# Side-chain replacements in a minibinder against podosporapepsin

The target was podosporapepsin from Plectosphaerellaceae.

Target sequence: MPALASPVFTSNLQAGRPGNYNFGFVARNEYTGRIGYTPVTKRNPYWEIKVDGTQIGGGEYNKTTTLDRVIVDTGTTLLMLPDEHVDAYYDQVEGARFSPSWAAYLFPCDATLPDWTFGLGDYRGKVPGRYVRYNQVNETHCFGGIQSSAGIPFAIFGAALLKAQFAVFDYVEADREGAAKGLASRISR

Starting minibinder sequence: QPPIILREGESKTRKYKLMNPGELYELALEIVENNPGSNLVDLIVIIDADDDGEQTLTIKVSRKR

Backbone model:
Amino acid sequence: MPALASPVFTSNLQAGRPGNYNFGFVARNEYTGRIGYTPVTKRNPYWEIKVDGTQIGGGEYNKTTTLDRVIVDTGTTLLMLPDEHVDAYYDQVEGARFSPSWAAYLFPCDATLPDWTFGLGDYRGKVPGRYVRYNQVNETHCFGGIQSSAGIPFAIFGAALLKAQFAVFDYVEADREGAAKGLASRISR
Amino acid sequence: QPPIILREGESKTRKYKLMNPGELYELALEIVENNPGSNLVDLIVIIDADDDGEQTLTIKVSRKR
Repeated sequence: MPALASPVFTSNLQAGRPGNYNFGFVARNEYTGRIGYTPVTKRNPYWEIKVDGTQIGGGEYNKTTTLDRVIVDTGTTLLMLPDEHVDAYYDQVEGARFSPSWAAYLFPCDATLPDWTFGLGDYRGKVPGRYVRYNQVNETHCFGGIQSSAGIPFAIFGAALLKAQFAVFDYVEADREGAAKGLASRISR
Repeated sequence: QPPIILREGESKTRKYKLMNPGELYELALEIVENNPGSNLVDLIVIIDADDDGEQTLTIKVSRKR
């Protein structure tokens, strides 16, 4: 059977403009730095990884055991996390509050949003705070791009994160377990 | 929907709904399978996504040789 040149594909989503997916190769001109690879504990239809720590803004990097199951999902819009991580993020956003009627965190649209950082071993990936603003819900308040994953057994790295990351979905050992997921800083255009 | 089949130098464009990683990869493999004998270096599969990455996918597929 015919096959791709290499059993990989990449996600290069952009904020405020169309992005792309490449199949069969990794384009070096689409990212900066080195790709931080991590094992995938489950692939297809989603890529499940373990995230070992987080950092909010200029705060400390905190190790965690509550992000042992994170799916990387090109089909999901939001960055969805366990409540402890969502609450910790919005504690740093002036005027942010959980809205029972929206079942979501909202915040004043002019609020300063800290960056959100995650870790995979030595790799650190950053979601700029400006990407956390998803939609405006009224004249003064915005819907957060980071929301609770309550009710599901895993966190989700959706487009809110993927538009800040160059993602490599590597099937290089697809005839066995242990396929790899790579992340790098995306070249912003 | 007919399969994407390309002659040398031909390009086709199609729109799809949002897809998870497994669906994206399976679509790419289907296109390769339906164009046997093509040089994979010359079969370029590009799936565009908007700024949210999940609203509309436009596939532009070109065959060079």

All structures, and all effects on binding, were computed rather than measured.

## Step 1: Y25H and I47E

Together, Y25H in binder helix 1 and I47E in strand 2 were predicted to weaken binding greatly, and the starting sequence remained the working design. Tyr25 had rested against target Leu4, Phe9 and Tyr171, and Ile47 against target Tyr21. The variant could not be placed reliably. Both replacements put more polar groups at largely hydrophobic contacts, but their effects could not be separated.

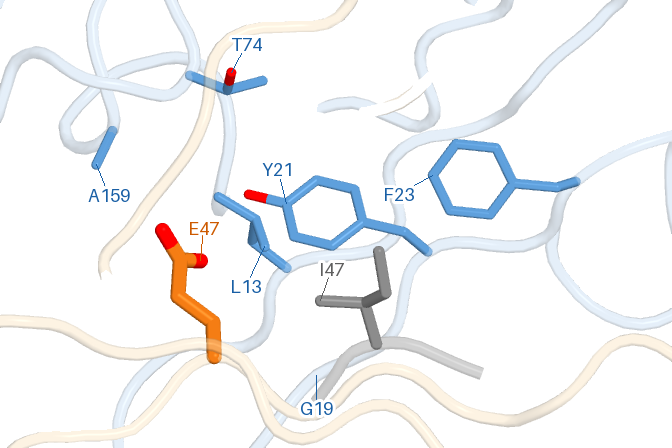
I47E overlaid on the earlier pose near target Leu13, Gly19 and Tyr21, with the old side chain gray, the new one orange and target residues blue. The close-ups each come from a single predicted structure, whose polar contacts are dashed; the text follows the consensus of the predictions, so the two can differ.

## Step 2: A49I

Predicted binding was greatly improved by A49I in strand 2, which entered the working design. Ala49 had made no lasting contact, and Ile49 only grazed target Leu13. Elsewhere, binder Val32 reached target Leu4, binder Ile44 met target Phe25, and binder Val41 formed a backbone hydrogen bond with target Ala5. The β-branched isoleucine may have steadied the strand and so helped the whole interface settle.

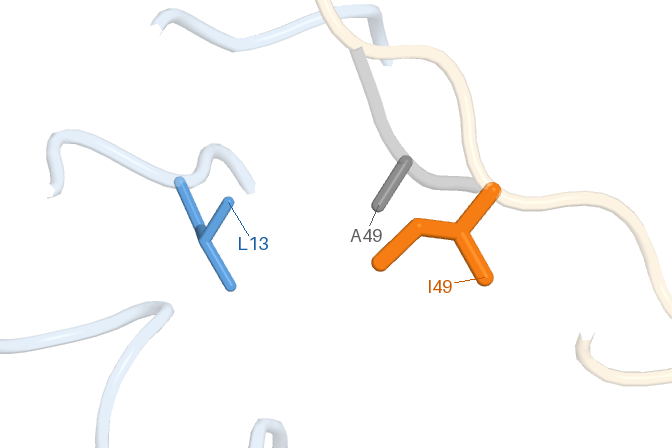
A49I beside target Leu13, with the old binder overlaid on the new pose.

## Step 3: V45I

V45I, also in strand 2, was predicted to weaken binding and was dropped. Ile45 kept the backbone hydrogen bond to target Tyr21 and the contact with target Phe23, but lost valine's packing against Tyr21. The extra carbon perhaps fitted poorly beside the two rings.

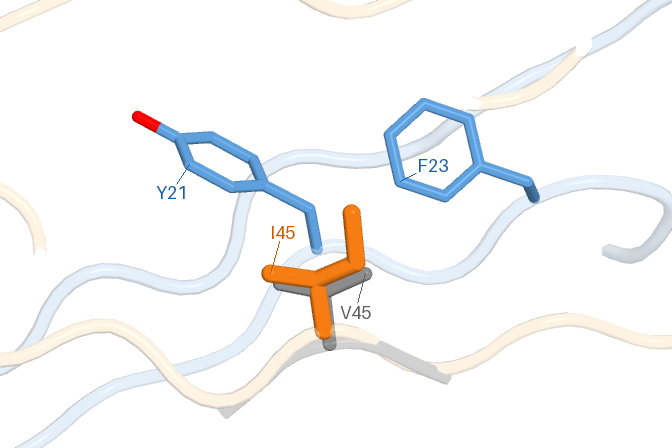
V45I with target Tyr21 and Phe23.

## Step 4: Y25S

The helix replacement Y25S sharply reduced predicted binding and was discarded. No dependable binding mode emerged. Serine retained a hydroxyl but lacked the ring that had lain against target Leu4, Phe9 and Tyr171, suggesting that this patch needed a broad nonpolar surface.

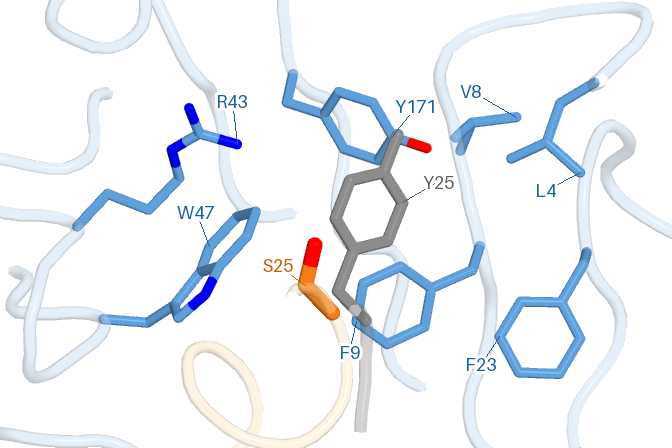
Y25S near target Leu4, Phe9 and Tyr171.

## Step 5: P21D

P21D in helix 1 was predicted to destabilize the complex severely, so proline stayed. Pro21 had nestled among target Phe9, Trp47 and Phe169, whereas the variant's placement was uncertain. Burying a carboxylate among these aromatic rings was probably costly.

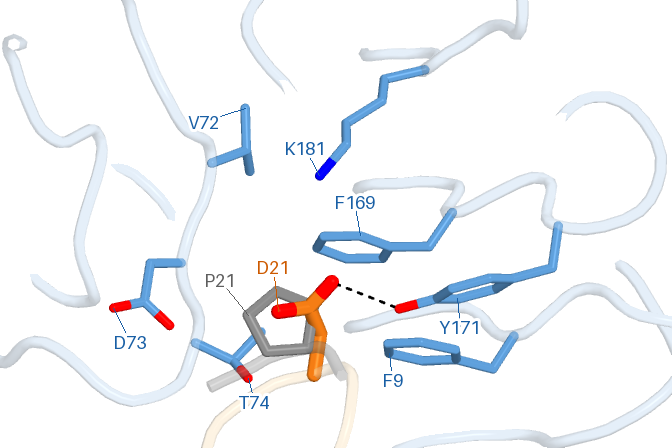
P21D near target Phe9, Asp73 and Phe169.

## Step 6: L24W

With L24W in helix 1, predicted binding was much reduced, and leucine was retained. Trp24 still met target Phe9, Tyr21 and Phe23, but no longer Thr74, and the binder shifted. It gained contacts with target Met1, Ala3 and Phe23, while its loop residues Leu18 and Met19 lost their hold on target Thr74 and Gly75. The bulky indole apparently levered that loop away.

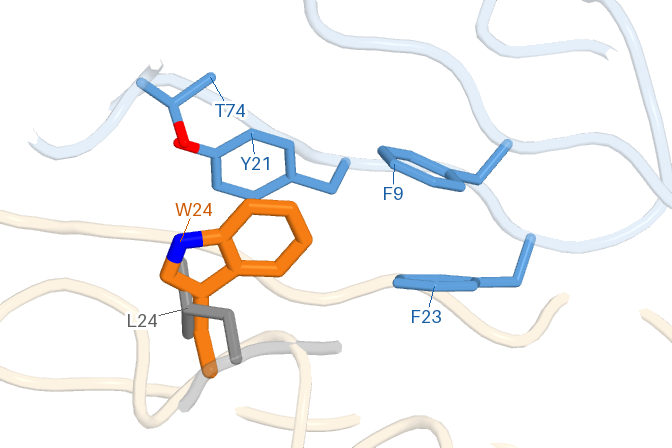
L24W with target Phe9, Tyr21, Phe23 and Thr74, the old binder overlaid on the new pose.

## Step 7: V32N

V32N, farther along the helix, was predicted to weaken binding substantially and was rejected. Valine's packing against target Pro2, Ala3 and Leu4 gave way to a hydrogen bond with the Ala3 backbone. Binder Ile49 settled against target Leu13, but binder Val41 lost its bond to target Ala5, and binder Ile47 its packing against target Gly19 and Asn20. The new polar bond seemed a poor exchange for nonpolar contact.

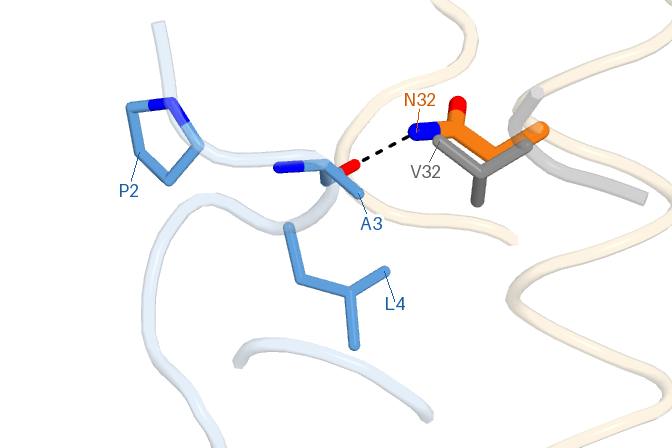
V32N beside target Pro2, Ala3 and Leu4.

## Step 8: I47V

I47V in strand 2 was predicted to strengthen binding and was carried forward. Valine preserved the contacts with target Leu13, Gly19, Asn20 and Tyr21, including the backbone hydrogen bond to Gly19. Binder Ile49 now lay firmly against target Leu13, possibly because its smaller neighbour let the strand sit closer.

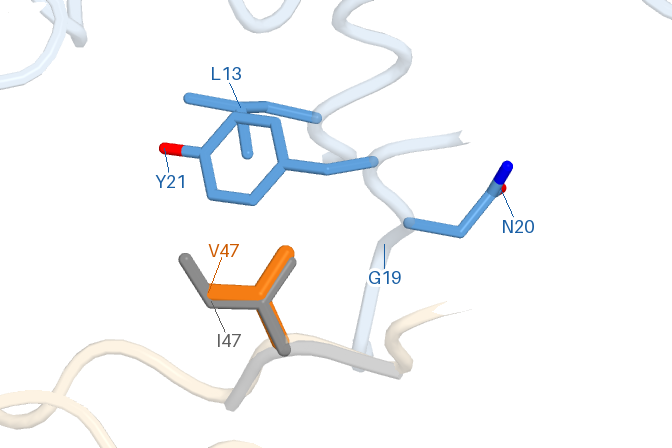
I47V with target Leu13, Gly19, Asn20 and Tyr21.

## Step 9: N20S and V41T

Predicted binding was essentially unchanged by N20S and V41T, and the pair was not adopted. In the loop before the helix, Asn20 had touched target Pro45 and Tyr46, whereas Ser20 only skimmed target Asp73, Thr74 and Gly75. In strand 2, Thr41 kept the backbone bond to target Ala5 and added packing there, but lost the bond to target Ala3. Binder Leu18 also reached target Thr77. Gains and losses may have cancelled.

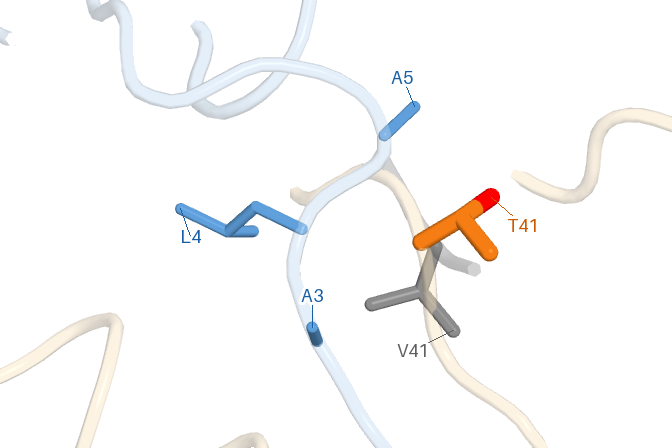
V41T beside target Ala3, Leu4 and Ala5.

## Step 10: S62A

S62A in strand 3 left predicted binding about the same, and the working design kept serine. Neither residue made persistent contact with the target, consistent with a position outside the interface.

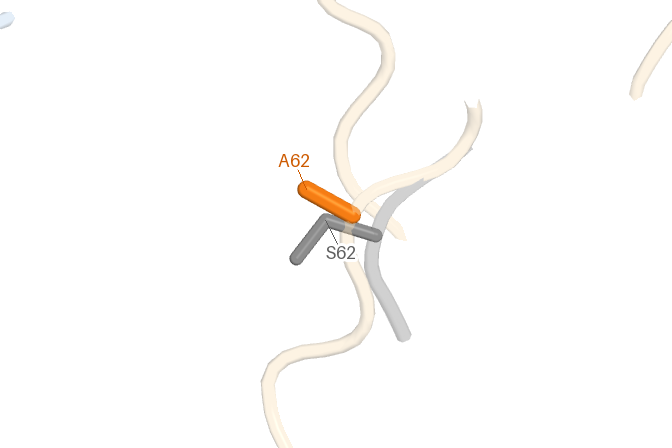
S62A, with no target residue near enough to be drawn.

## Step 11: P21M

P21M was predicted to weaken binding greatly and was set aside. Met21 kept target Phe9 and Phe169, added target Val72 and a backbone hydrogen bond to Thr74, and lost target Trp47 and Asp73. Binder Leu24 and Tyr25 also parted from target Phe9 and Pro7, respectively. The long, flexible side chain may have disturbed the seating of the helix.

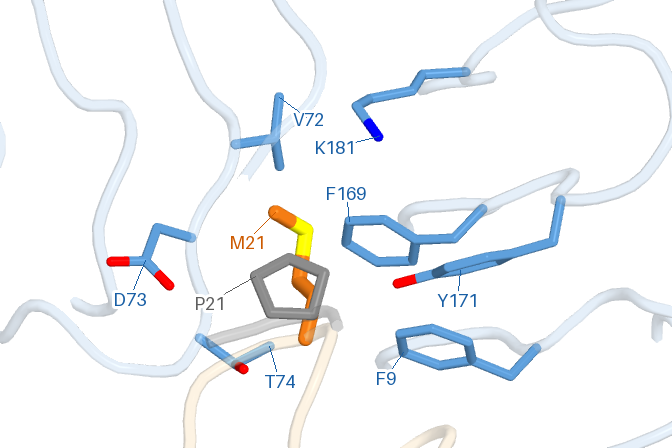
P21M near target Phe9, Val72, Thr74 and Phe169.

## Step 12: P21W and V32I

The combination of P21W and V32I was predicted to destabilize the complex strongly, and neither was kept. Binder Pro21 had occupied the target's aromatic pocket, and binder Val32 had covered target Pro2 to Leu4. No trustworthy arrangement was found for the variant. Crowding by tryptophan was plausible, although neither replacement was examined alone.

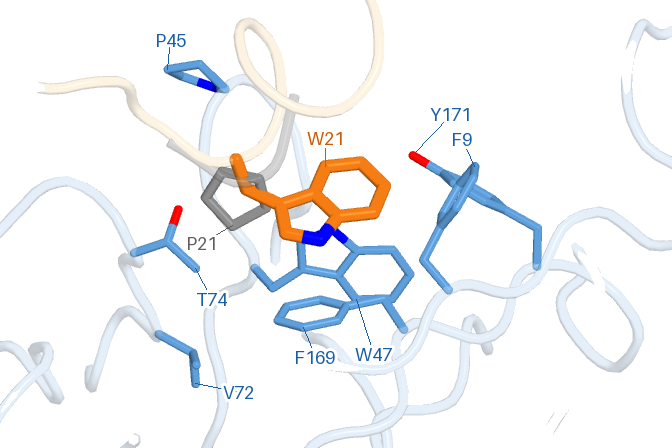
P21W near target Phe9, Trp47 and Phe169.

## Step 13: L18K

The loop replacement L18K reduced predicted binding and was not retained. Leucine and lysine both lay against target Gly75, so the contacts did not explain the loss.

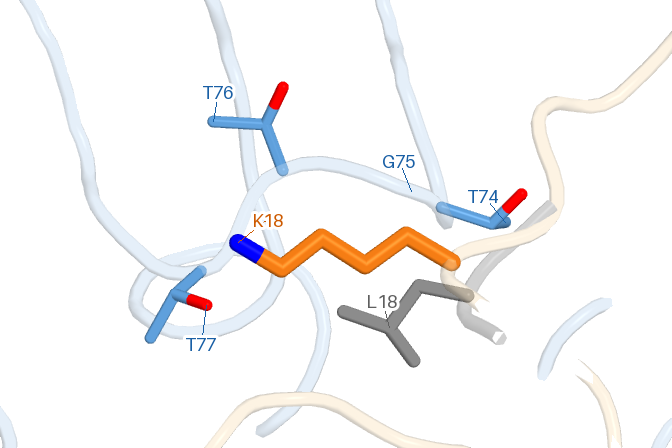
L18K beside target Thr74, Gly75, Thr76 and Thr77.

## Step 14: N20S and D42G

N20S with D42G was predicted to stabilize the complex, and both joined the working design. Ser20 again traded target Pro45 and Tyr46 for glancing contact with target Asp73, Thr74 and Gly75. In strand 2, Asp42 had leaned on target Phe25. Gly42 only brushed target Leu4 and Phe23, while binder Val41 took over the Phe25 contact. Removing a charge beside that ring may have helped, but neither replacement was isolated.

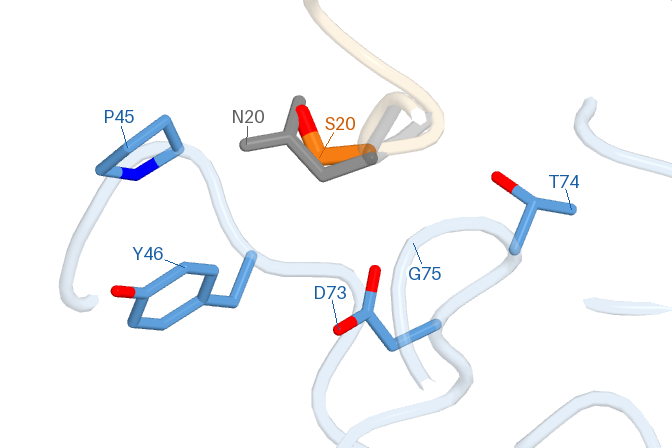
N20S with target Pro45, Tyr46, Asp73, Thr74 and Gly75.

## Step 15: P21N

Predicted binding was about unchanged with P21N, so proline remained. Asn21 kept the contacts with target Phe9, Trp47 and Phe169, lost target Asp73, and formed hydrogen bonds with target Val72 and Thr74. Binder Asp51 also gained a backbone hydrogen bond to target Tyr134. The compact, neutral amide probably offset the cost of its burial by finding polar partners.

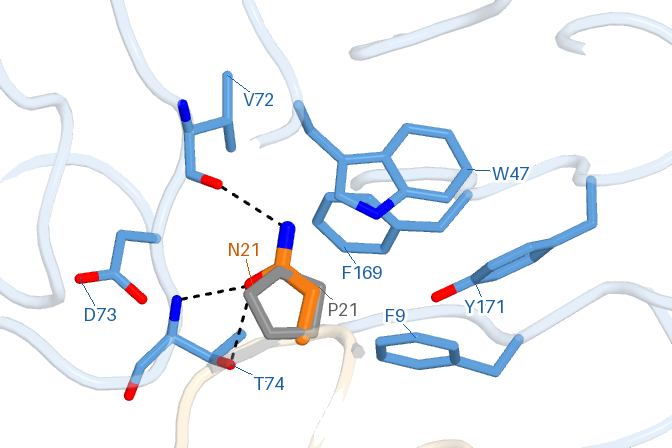
P21N among target Phe9, Trp47, Val72, Thr74 and Phe169.

## Step 16: P21F

P21F was predicted to weaken binding and was dropped. Phe21 lost target Trp47 but newly reached target Ser11, Tyr21, Val72, Thr74 and Leu162. Binder Tyr25 and Asp51 gained contacts with target Phe23 and Tyr134, respectively, yet binder Met19 and Leu24 both lost target Thr74. The ring seemed to win its wider contact at its neighbours' expense.

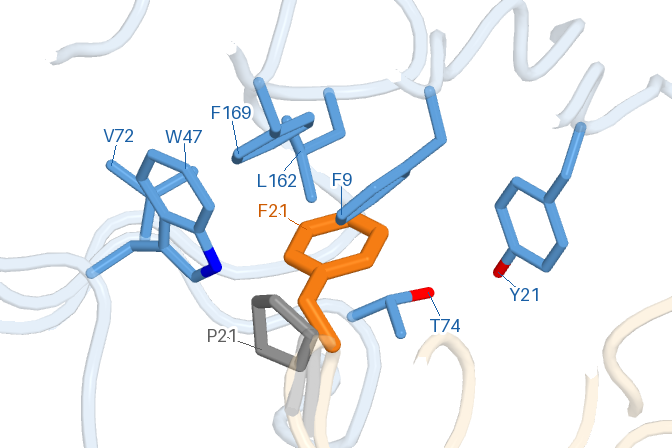
P21F among target Phe9, Tyr21, Trp47, Leu162 and Phe169.

## Step 17: A28L

A28L in helix 1 greatly reduced predicted binding and was discarded. Ala28 had sat directly against target Phe23, and the variant could not be positioned with any certainty. There was probably too little room for leucine.

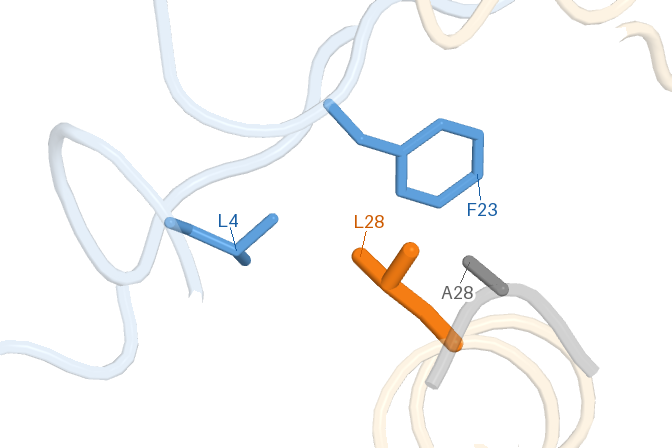
A28L near target Leu4 and Phe23.

## The resulting design and the target's preferences

The best design carried N20S, D42G, I47V and A49I. Its interface was modelled with confidence, and its predicted binding was greatly improved over the start.

Final sequence: QPPIILREGESKTRKYKLMSPGELYELALEIVENNPGSNLVGLIVIVDIDDDGEQTLTIKVSRKR

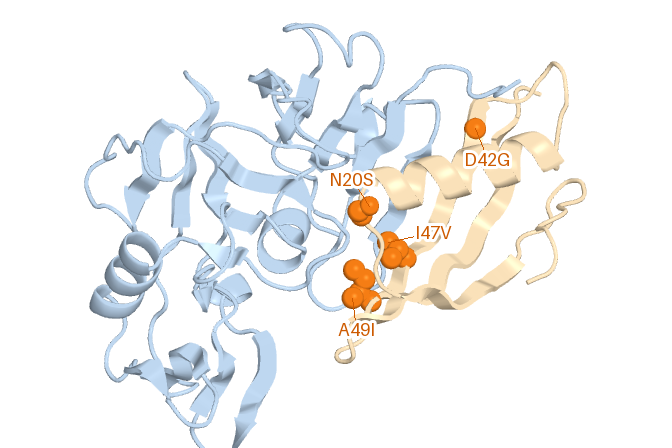
The final complex, with the target pale blue, the binder pale orange and side chains that differ from the start as orange spheres.

The predictions favored a closely fitted, mostly hydrophobic helix face. Binder position 21 suited a compact, uncharged residue, proline or asparagine, against target Phe9, Trp47 and Phe169. Binder Leu24 and aromatic Tyr25 covered the patch around target Phe9, while the binder's small Ala28 faced target Phe23 and its nonpolar Val32 met the target's N-terminal segment. In the preceding binder loop, leucine was preferred to lysine at 18, and the Met19 backbone held target Thr74 and Gly75.

They also favored strand pairing, with binder Val41, Leu43, Val45 and Val47 bonded through their backbones to target Ala5, Phe23, Tyr21 and Gly19, respectively. Valine was preferred to isoleucine at binder positions 45 and 47, and isoleucine to alanine at 49. Binder Ser20 and Gly42 were favored as a pair.

The changes to avoid, by these predictions, were extra bulk at binder positions 21, 24, 28 and 45, a negative charge at 21, and small polar residues at 25 or 32. Added contacts did not improve predicted binding when they displaced those that seated the helix and its adjoining loop.